Mutating a minibinder against universal stress protein F

The target is universal stress protein F from Alphaproteobacteria: MPNRILVPIDLGDPASTTAVLAGAVKQWNTMKDPELILMTVVPEMVAGLDWRYAIRGETGGSEDWDVKKALGATVERLNEVAADHIPDGVTFKTVARHGSVYEEVLEVAKELDVDQIVIGASRPKASDFLLGANAARIVRHATCSVTVIRS

The starting minibinder is: MLKKKEKEEKNEKEVTKAVYKFAKKYGYEVSSVKPGKPKDTDDPDVVLVLFIGYRKEEPFLIDNYNFDVYISELEEKLEELLQ

Backbone model:
């Protein structure tokens, strides 16, 4: 039975991403027959067009983006980040979701029957996506072990 | 030595052929297959499997496979992974 580690990544926060991935790889090295799954969530639109601007590298579009195109670009970005941080010899999966950050993390953890979620600690920013409120909700609602990486 | 190099080339071709064979069988999209040698063994019957791909139904869940396997078990492993 593989030991699956789910690692939600905030692509907008390189320092957090570096710390979380280093912690996840360290956990991966201590497990028997592990599988590493990196994920990121394109957030639902919140009072405006924030995710559209973040994903498109926007110059002024009020135009609806195709969610499939946004997810494709996000997966490509996640794979690039993984290549910078994941050591050679490691098999891993990358996945992009769209929706509520903590809900999608919990759903993927259930769907893939993960054994552990590795997340970053709270940040001083007011963002609720992977740090602060989202991390707290994941810890509270996960049915598997959660490892919180402090940086 | 030519004999060792010829075997390595044969093994790399066999891995690539097997990856595409099982990908076609199961509707799997292969993004790349990379050649290579196993890092931690000189056993001539062990091959490196290094490829990136996804299931067409789940194009946003990407596999990055990187593992060693005995060549005699290669097809069984790929069957297990891609079915």
């Amino acid at each position: 039975m593989p030991n699956r580690i789910l690692v939600p990544i905030d692509l907008g926060d390189p320092a957090s991403t570096t710390a979380v991935l280093a912690g996840a790889v360290k956990q991966w090295n201590t497990m028997k027959d592990p599988e590493l799954i990196l994920m990121t969530v394109v957030p639902e639109m919140v009072a405006g067009l924030d995710w559209r601007y973040a994903i498109r590298g926007e110059t002024g579009g009020s135009e609806d983006w195709d969610v499939k195109k946004a997810l494709g670009a996000t997966v490509e970005r996640l794979n690039e980040v993984a290549a910078d941080h994941i050591p050679d010899g490691v098999t891993f999966k990358t996945v992009a979701r769209h929706g509520s950050v903590y809900e999608e993390v919990l759903e993927v953890a259930k769907e893939l029957d993960v054994d552990q979620i590795v997340i970053g600690a709270s940040r001083p920013k007011a963002s609720d996506f992977l740090l602060g409120a989202n991390a707290a909700r994941i810890v509270r609602h996960a049915t598997c072990s959660v490892t919180v990486i402090r940086s | 030595m030519l004999k060792k190099k010829e075997k390595e080339e044969k093994n790399e071709k066999e891995v690539t052929k097997a990856v595409y064979k099982f990908a076609k069988k199961y509707g799997y999209e292969v993004s790349s297959v990379k050649p290579g040698k196993p890092k931690d063994t000189d056993d001539p019957d062990v091959v490196l499997v290094l490829f990136i791909g996804y299931r067409k139904e789940e194009p946003f869940l990407i596999d990055n496979y990187n593992f060693d396997v005995y060549i005699s078990e290669l097809e069984e492993k790929l069957e297990e992974l891609l079915q």

All structures and binding effects described here are predicted by computer, and none is measured in a laboratory.

The first mutant carries I62→Y, in the binder's third strand. The original isoleucine rests against V75 on a target helix, and its backbone hydrogen-bonds to that of T94 on a target strand. The result is a predicted gain. Tyrosine keeps these contacts, and the binder's N64 picks up a hydrogen bond to target T94, so the benefit may be indirect. This mutant becomes the template, the design on which further mutations are made and against which they are judged.

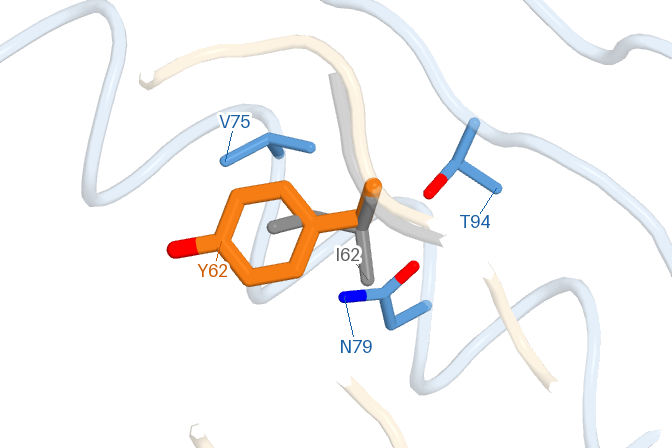
I62→Y, with the old side chain in gray, the new one in orange and target residues V75, N79 and T94 in blue. The close-ups each come from a single predicted structure, whose polar contacts are dashed; only those that persist from model to model count as bonds in the text.

L50→K changes a leucine in the binder's second strand that has no consistent contact with the target. Predicted affinity increases sharply. The lysine forms a salt bridge with D88 in a target loop, probably because its long, positively charged side chain can reach a carboxylate to which leucine offers nothing. K50 joins Y62 in the template.

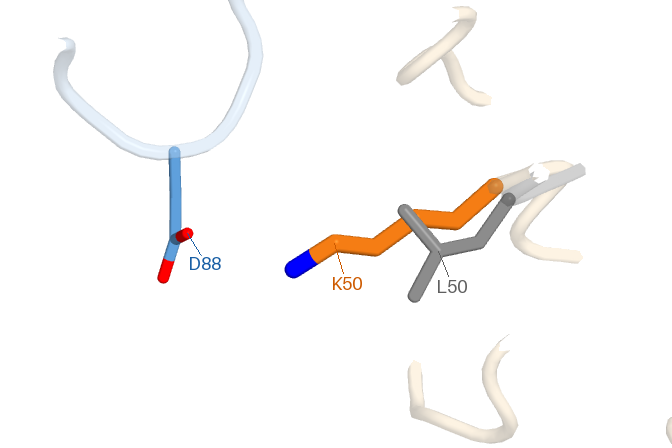
L50→K beside target D88.

F60→G removes a side chain from a binder loop. The phenylalanine lies against K68, L71 and G72 on the target helix and shares a backbone hydrogen bond with target A96. The mutant comes out behind in the prediction. Glycine only grazes target T94, V95 and A96, while the binder also loses the K50 salt bridge and the contact of L61 with target V95. Removing the ring and making the loop more flexible may loosen the interface well beyond this position.

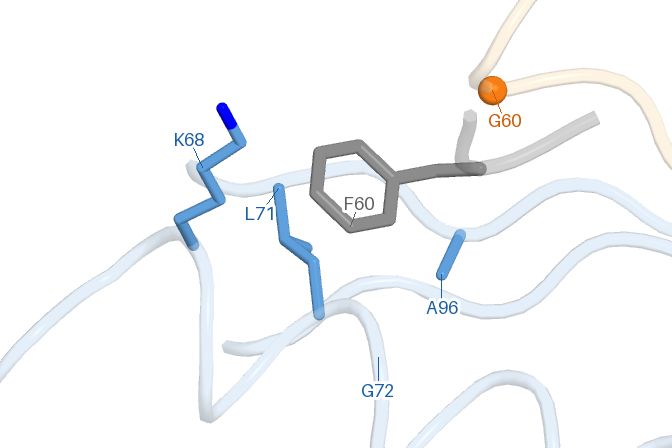
F60→G with target K68, L71, G72 and A96.

N64→W places tryptophan in the binder's third strand. The asparagine hydrogen-bonds to target N79 and T94, and both leans on target F92 and pairs with its backbone. The predicted loss is large. The model can no longer place the binder reliably, so there are no new contacts to interpret. A bulky indole plausibly fits poorly where a small amide sits between helix and strand.

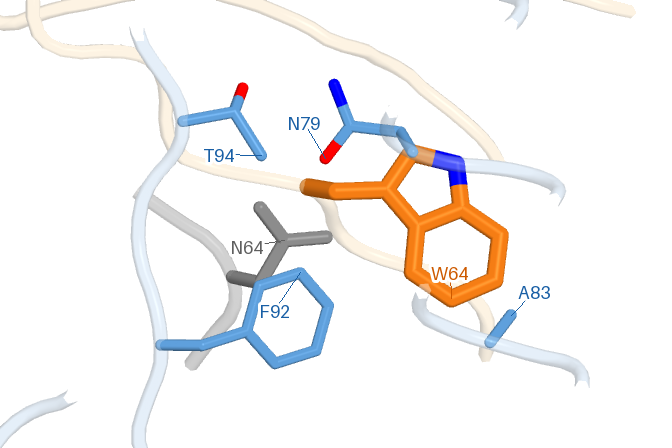
N64→W among target N79, A83, F92 and T94.

N64→A trims the same asparagine, the partner of target N79, F92 and T94, to a methyl group. This mutant is far less likely to bind, by the model, and its position on the target is uncertain. Alanine is too small to crowd anything, which suggests that the amide's hydrogen bonds matter in their own right.

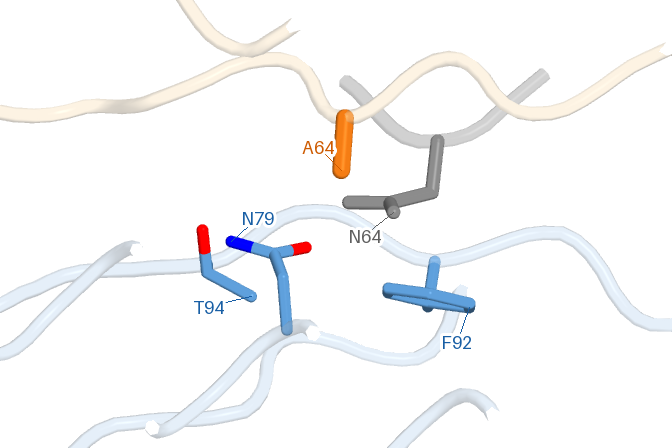
N64→A with target N79, F92 and T94.

Further along the strand comes N66→P. The asparagine sits against G89 in the target loop and uses its backbone to hydrogen-bond to target T91. Predicted affinity decreases steeply, and no dependable binding arrangement emerges. Proline lacks a backbone NH and restricts the shape of a strand, although simply losing the asparagine side chain could also be responsible.

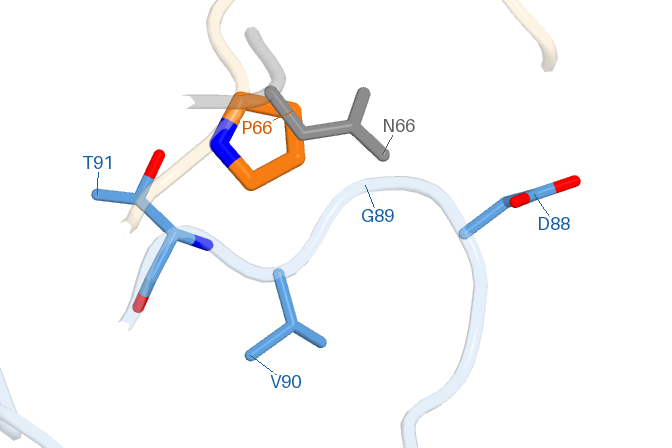
N66→P, laid onto the template's pose, with target D88, G89, V90 and T91.

L61→H alters a third-strand leucine that lies across K93 and V95 of the target strand. The mutant underperforms in silico by a wide margin. Histidine stays in contact with V95 but not with K93. Its rigid, polar ring may be awkward to accommodate beside a valine and the hydrocarbon stem of a lysine.

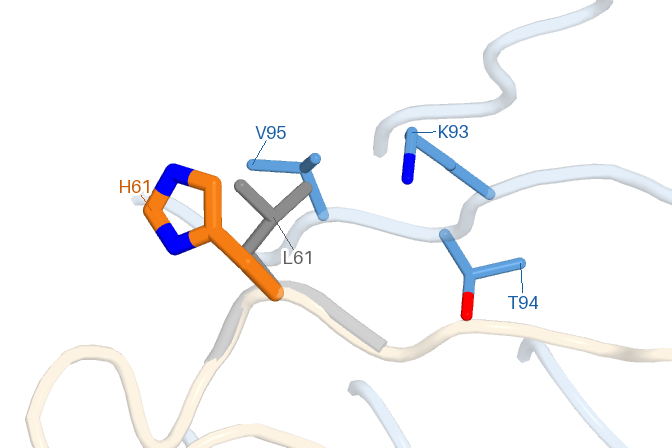
L61→H next to target K93, T94 and V95.

N66→L exchanges the asparagine that meets target G89 and T91 for a nonpolar residue of similar size. It brings a large predicted loss, and the model cannot settle on how the two proteins meet. Leucine has an ordinary backbone NH, so the cause it most plausibly shares with proline is the missing polar side chain next to the target loop.

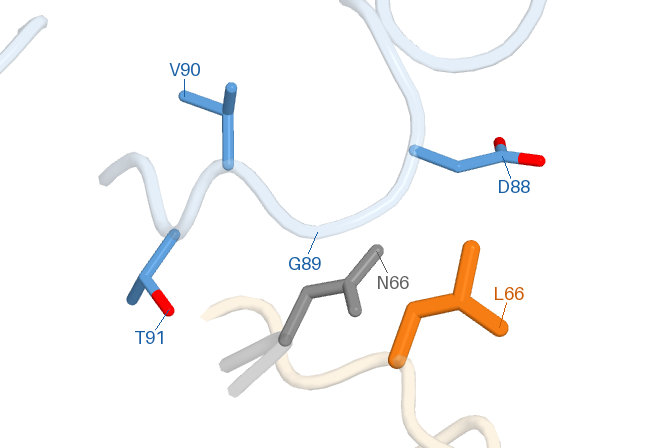
N66→L with target D88, G89, V90 and T91.

F60→M puts a flexible hydrophobic chain in place of the ring that covers target K68, L71 and G72. The mutant comes out far behind in the prediction. Methionine still reaches L71 and G72, but the contact with K68 and the backbone bond to target A96 disappear, and binder L61 leaves target V95. Together with the glycine result, this suggests that the flat ring holds the loop in position. The contacts do not explain why methionine costs more than glycine.

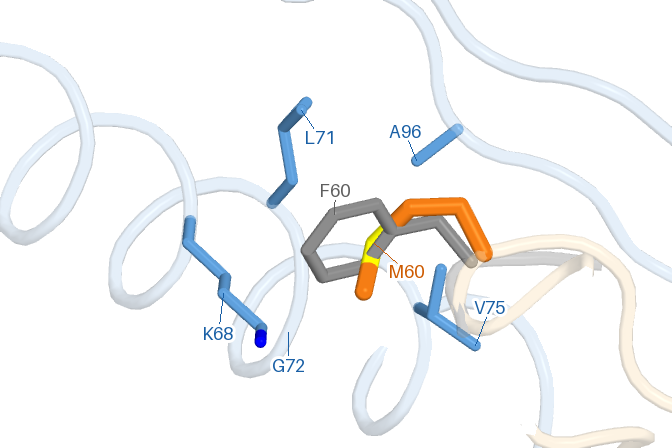
F60→M with target K68, L71, G72, V75 and A96.

F67→I changes a third-strand phenylalanine that only brushes target T91. Predicted affinity decreases. Isoleucine makes the same faint contact, so the interface offers no explanation. The ring may instead help to support the binder's own structure.

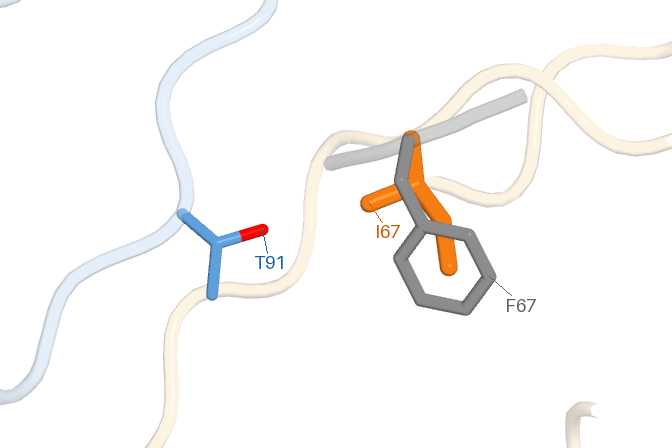
F67→I near target T91.

N66→K introduces a long, positive side chain where asparagine contacts target G89 and T91. By the model, the mutant is much less likely to bind, and it has no trustworthy placement on the target. Although the acidic D88 lies in the same target loop, the lysine that helps at binder position 50 does not help here. Proline, leucine and lysine together point to a need for asparagine's short amide.

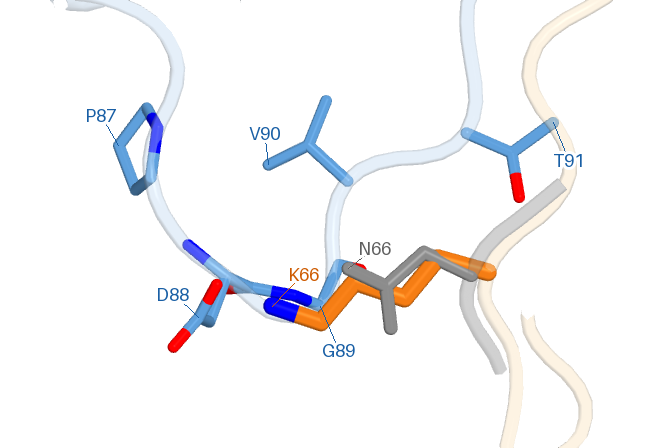
N66→K, superimposed on the template's pose, with target P87, D88, G89, V90 and T91.

N64→Q lengthens by one methylene the side chain that hydrogen-bonds to target N79 and T94 and rests on F92. The outcome is a large predicted loss, with the geometry of the complex left in doubt. Glutamine offers the same amide, so the position of that group seems to matter as much as its chemistry. A conservative substitution can be costly when hydrogen bonds depend on exact distances.

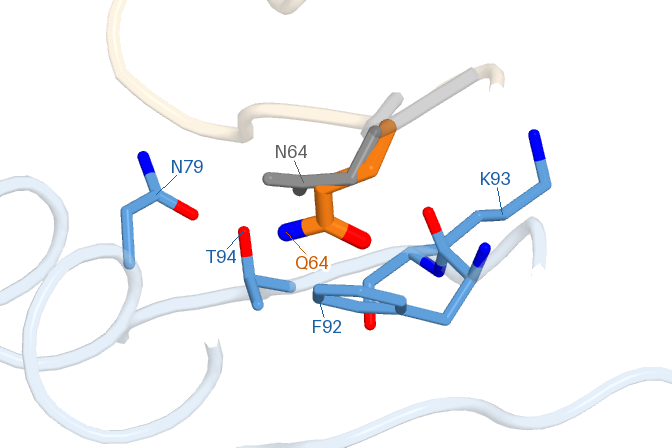
N64→Q, laid onto the template's pose, with target N79, F92, K93 and T94.

Y65→L replaces a third-strand tyrosine that leans on target T91. The mutant underperforms in silico. Leucine hardly reaches T91, and the neighboring binder residue N66 shifts its contact from target G89 to D88. The broad aromatic ring probably covers the threonine better than a branched aliphatic chain can.

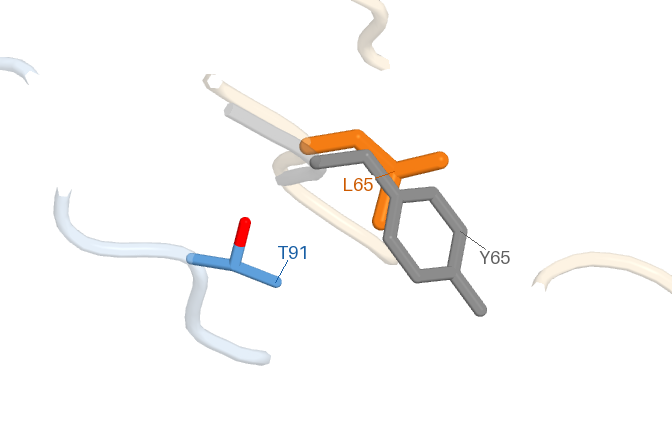
Y65→L beside target T91.

Y65→P substitutes proline for that same tyrosine over target T91. It comes out behind the template in the prediction. Only a glancing contact with T91 remains, and binder N64 loses its hydrogen bond to target T94. Besides giving up the aromatic surface, proline may nudge the adjacent backbone out of position.

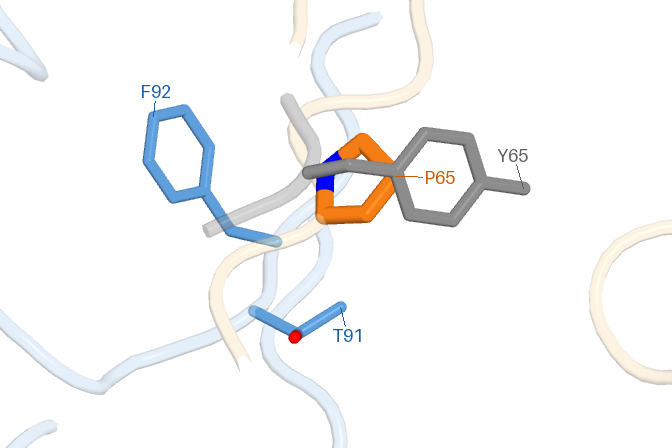
Y65→P with target T91 and F92.

Y65→S keeps a hydroxyl group but drops the ring of the residue that contacts target T91. Predicted affinity decreases greatly. Serine scarcely meets T91, much like leucine and proline, so the contacts alone do not account for the larger loss. One reading is that the position needs nonpolar bulk, of which serine has the least.

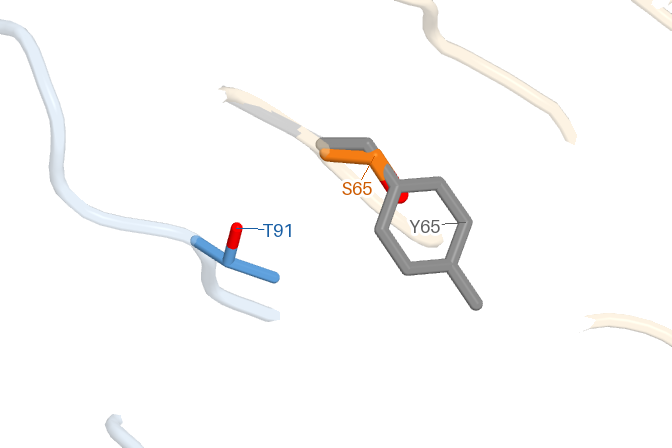
Y65→S near target T91.

Y62→Q is made on the template that still carries Y62 and K50. The tyrosine lies against target V75 and pairs with the backbone of target T94. The mutant strongly outperforms the template in silico. Glutamine preserves these contacts and adds a hydrogen bond to target N79, while I52 in the binder's second strand also comes to rest on N79. Glutamine likely suits this mixed surface because its methylenes can cover the valine while its amide reaches the asparagine. The template now carries Q62 and K50.

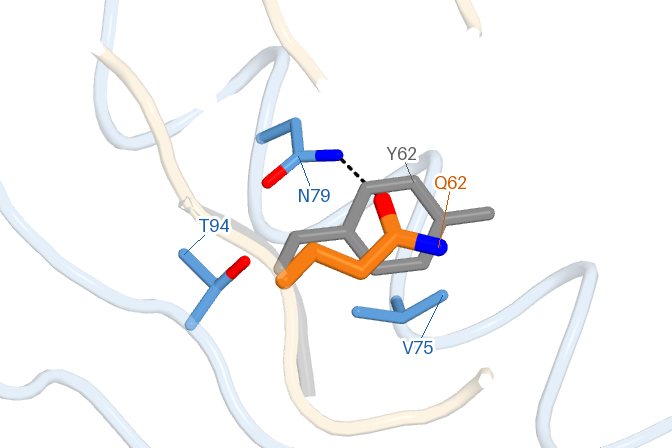
Y62→Q with target V75, N79 and T94.

L61→A shortens a leucine that, in this template, touches target K93, V95 and L112. Predicted affinity is essentially unchanged, and the template keeps leucine. Alanine has only light contact with target T94 and V95, so the leucine's packing appears to contribute little. The earlier loss with histidine may therefore reflect what histidine introduces more than what it removes, though that mutant has a different template.

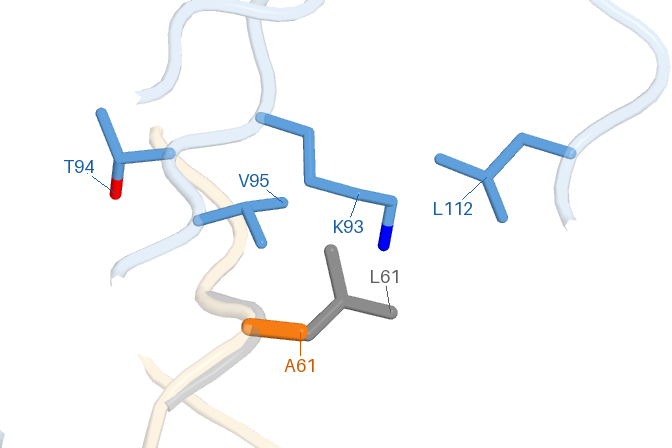
L61→A with target K93, T94, V95 and L112.

Q62→A cuts back the glutamine that rests on target V75, hydrogen-bonds to N79 and pairs with the backbone of T94. A large predicted loss follows. Alanine retains only the backbone bond, which suggests that strand pairing here needs support from a side chain that reaches the helix. This mutant cannot separate the roles of V75 and N79, because it gives up both.

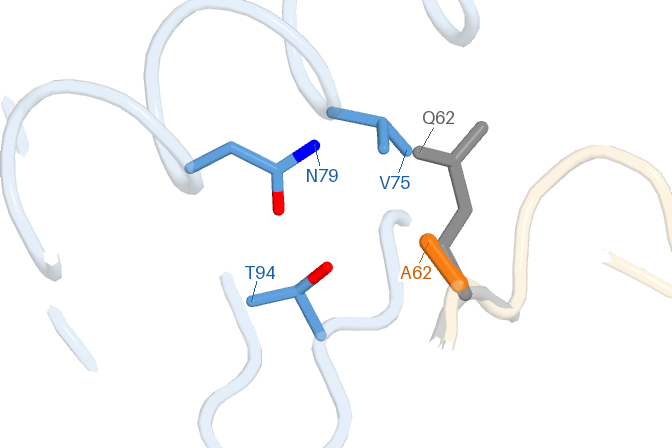
Q62→A beside target V75, N79 and T94.

Q62→L puts a purely hydrophobic side chain in place of the glutamine that spans target V75 and N79. The mutant falls far behind in the prediction. Leucine keeps the V75 contact and the backbone bond to target T94 but cannot hydrogen-bond to N79. Elsewhere, binder I52 parts from target N79, binder N64 loses its hydrogen bond to target T94, and binder N66 loses one to the backbone of target G89. The glutamine amide thus seems to steady a wider polar network in a way that hydrophobic contact alone does not.

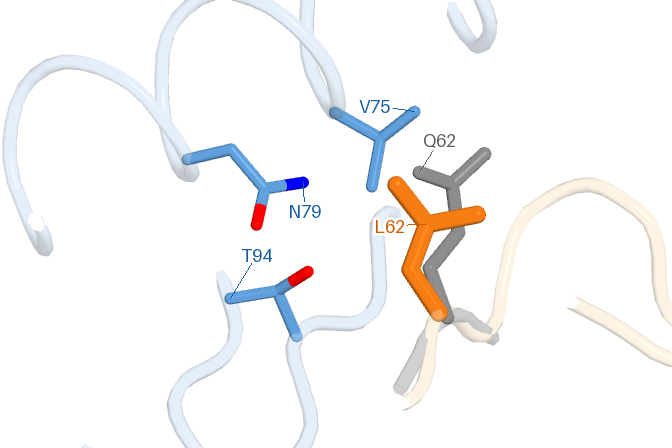
Q62→L with target V75, N79 and T94.

The best design overall is L50→K + I62→Q, a large predicted gain over the start, with a confidently modelled interface. Its sequence is: MLKKKEKEEKNEKEVTKAVYKFAKKYGYEVSSVKPGKPKDTDDPDVVLVKFIGYRKEEPFLQDNYNFDVYISELEEKLEELLQ

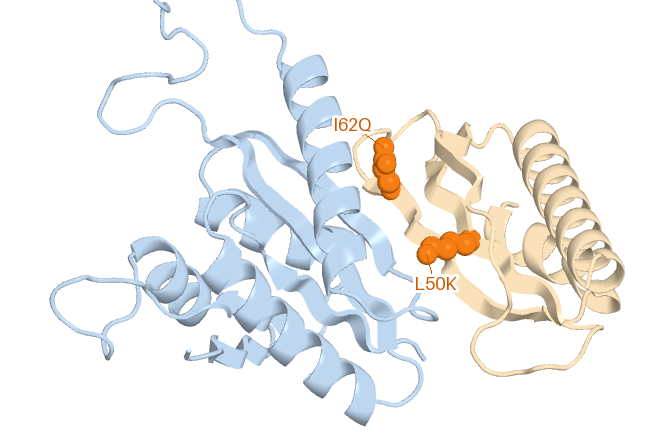
The whole final complex, with the target in pale blue, the binder in pale orange and the side chains that differ from the start as orange spheres.

For this target, the predictions favor a binder whose third strand and preceding loop pair with the target backbone at F92, T94 and A96, while their side chains reach the neighboring helix and loop. Binder positions 60, 62, 64 and 66 carry this interface. Position 60 does best with a phenylalanine ring against target K68, L71 and G72, and position 62 with a glutamine that serves both V75 and N79. Asparagine is preferred at 64, for its hydrogen bonds to target N79 and T94, and at 66, beside target G89.

Around that core, the predictions favor aromatic residues at binder positions 65 and 67 and accept either leucine or alanine at 61. They also favor lysine over leucine at 50, although its salt bridge with target D88 is not among the final design's steady contacts. The changes to avoid, by the model, are removing the aromatic rings, placing histidine at 61, and trading the amides at 62, 64 and 66 for nonpolar side chains. Lysine at 66 is strongly disfavored too, as is even a slightly longer amide at 64.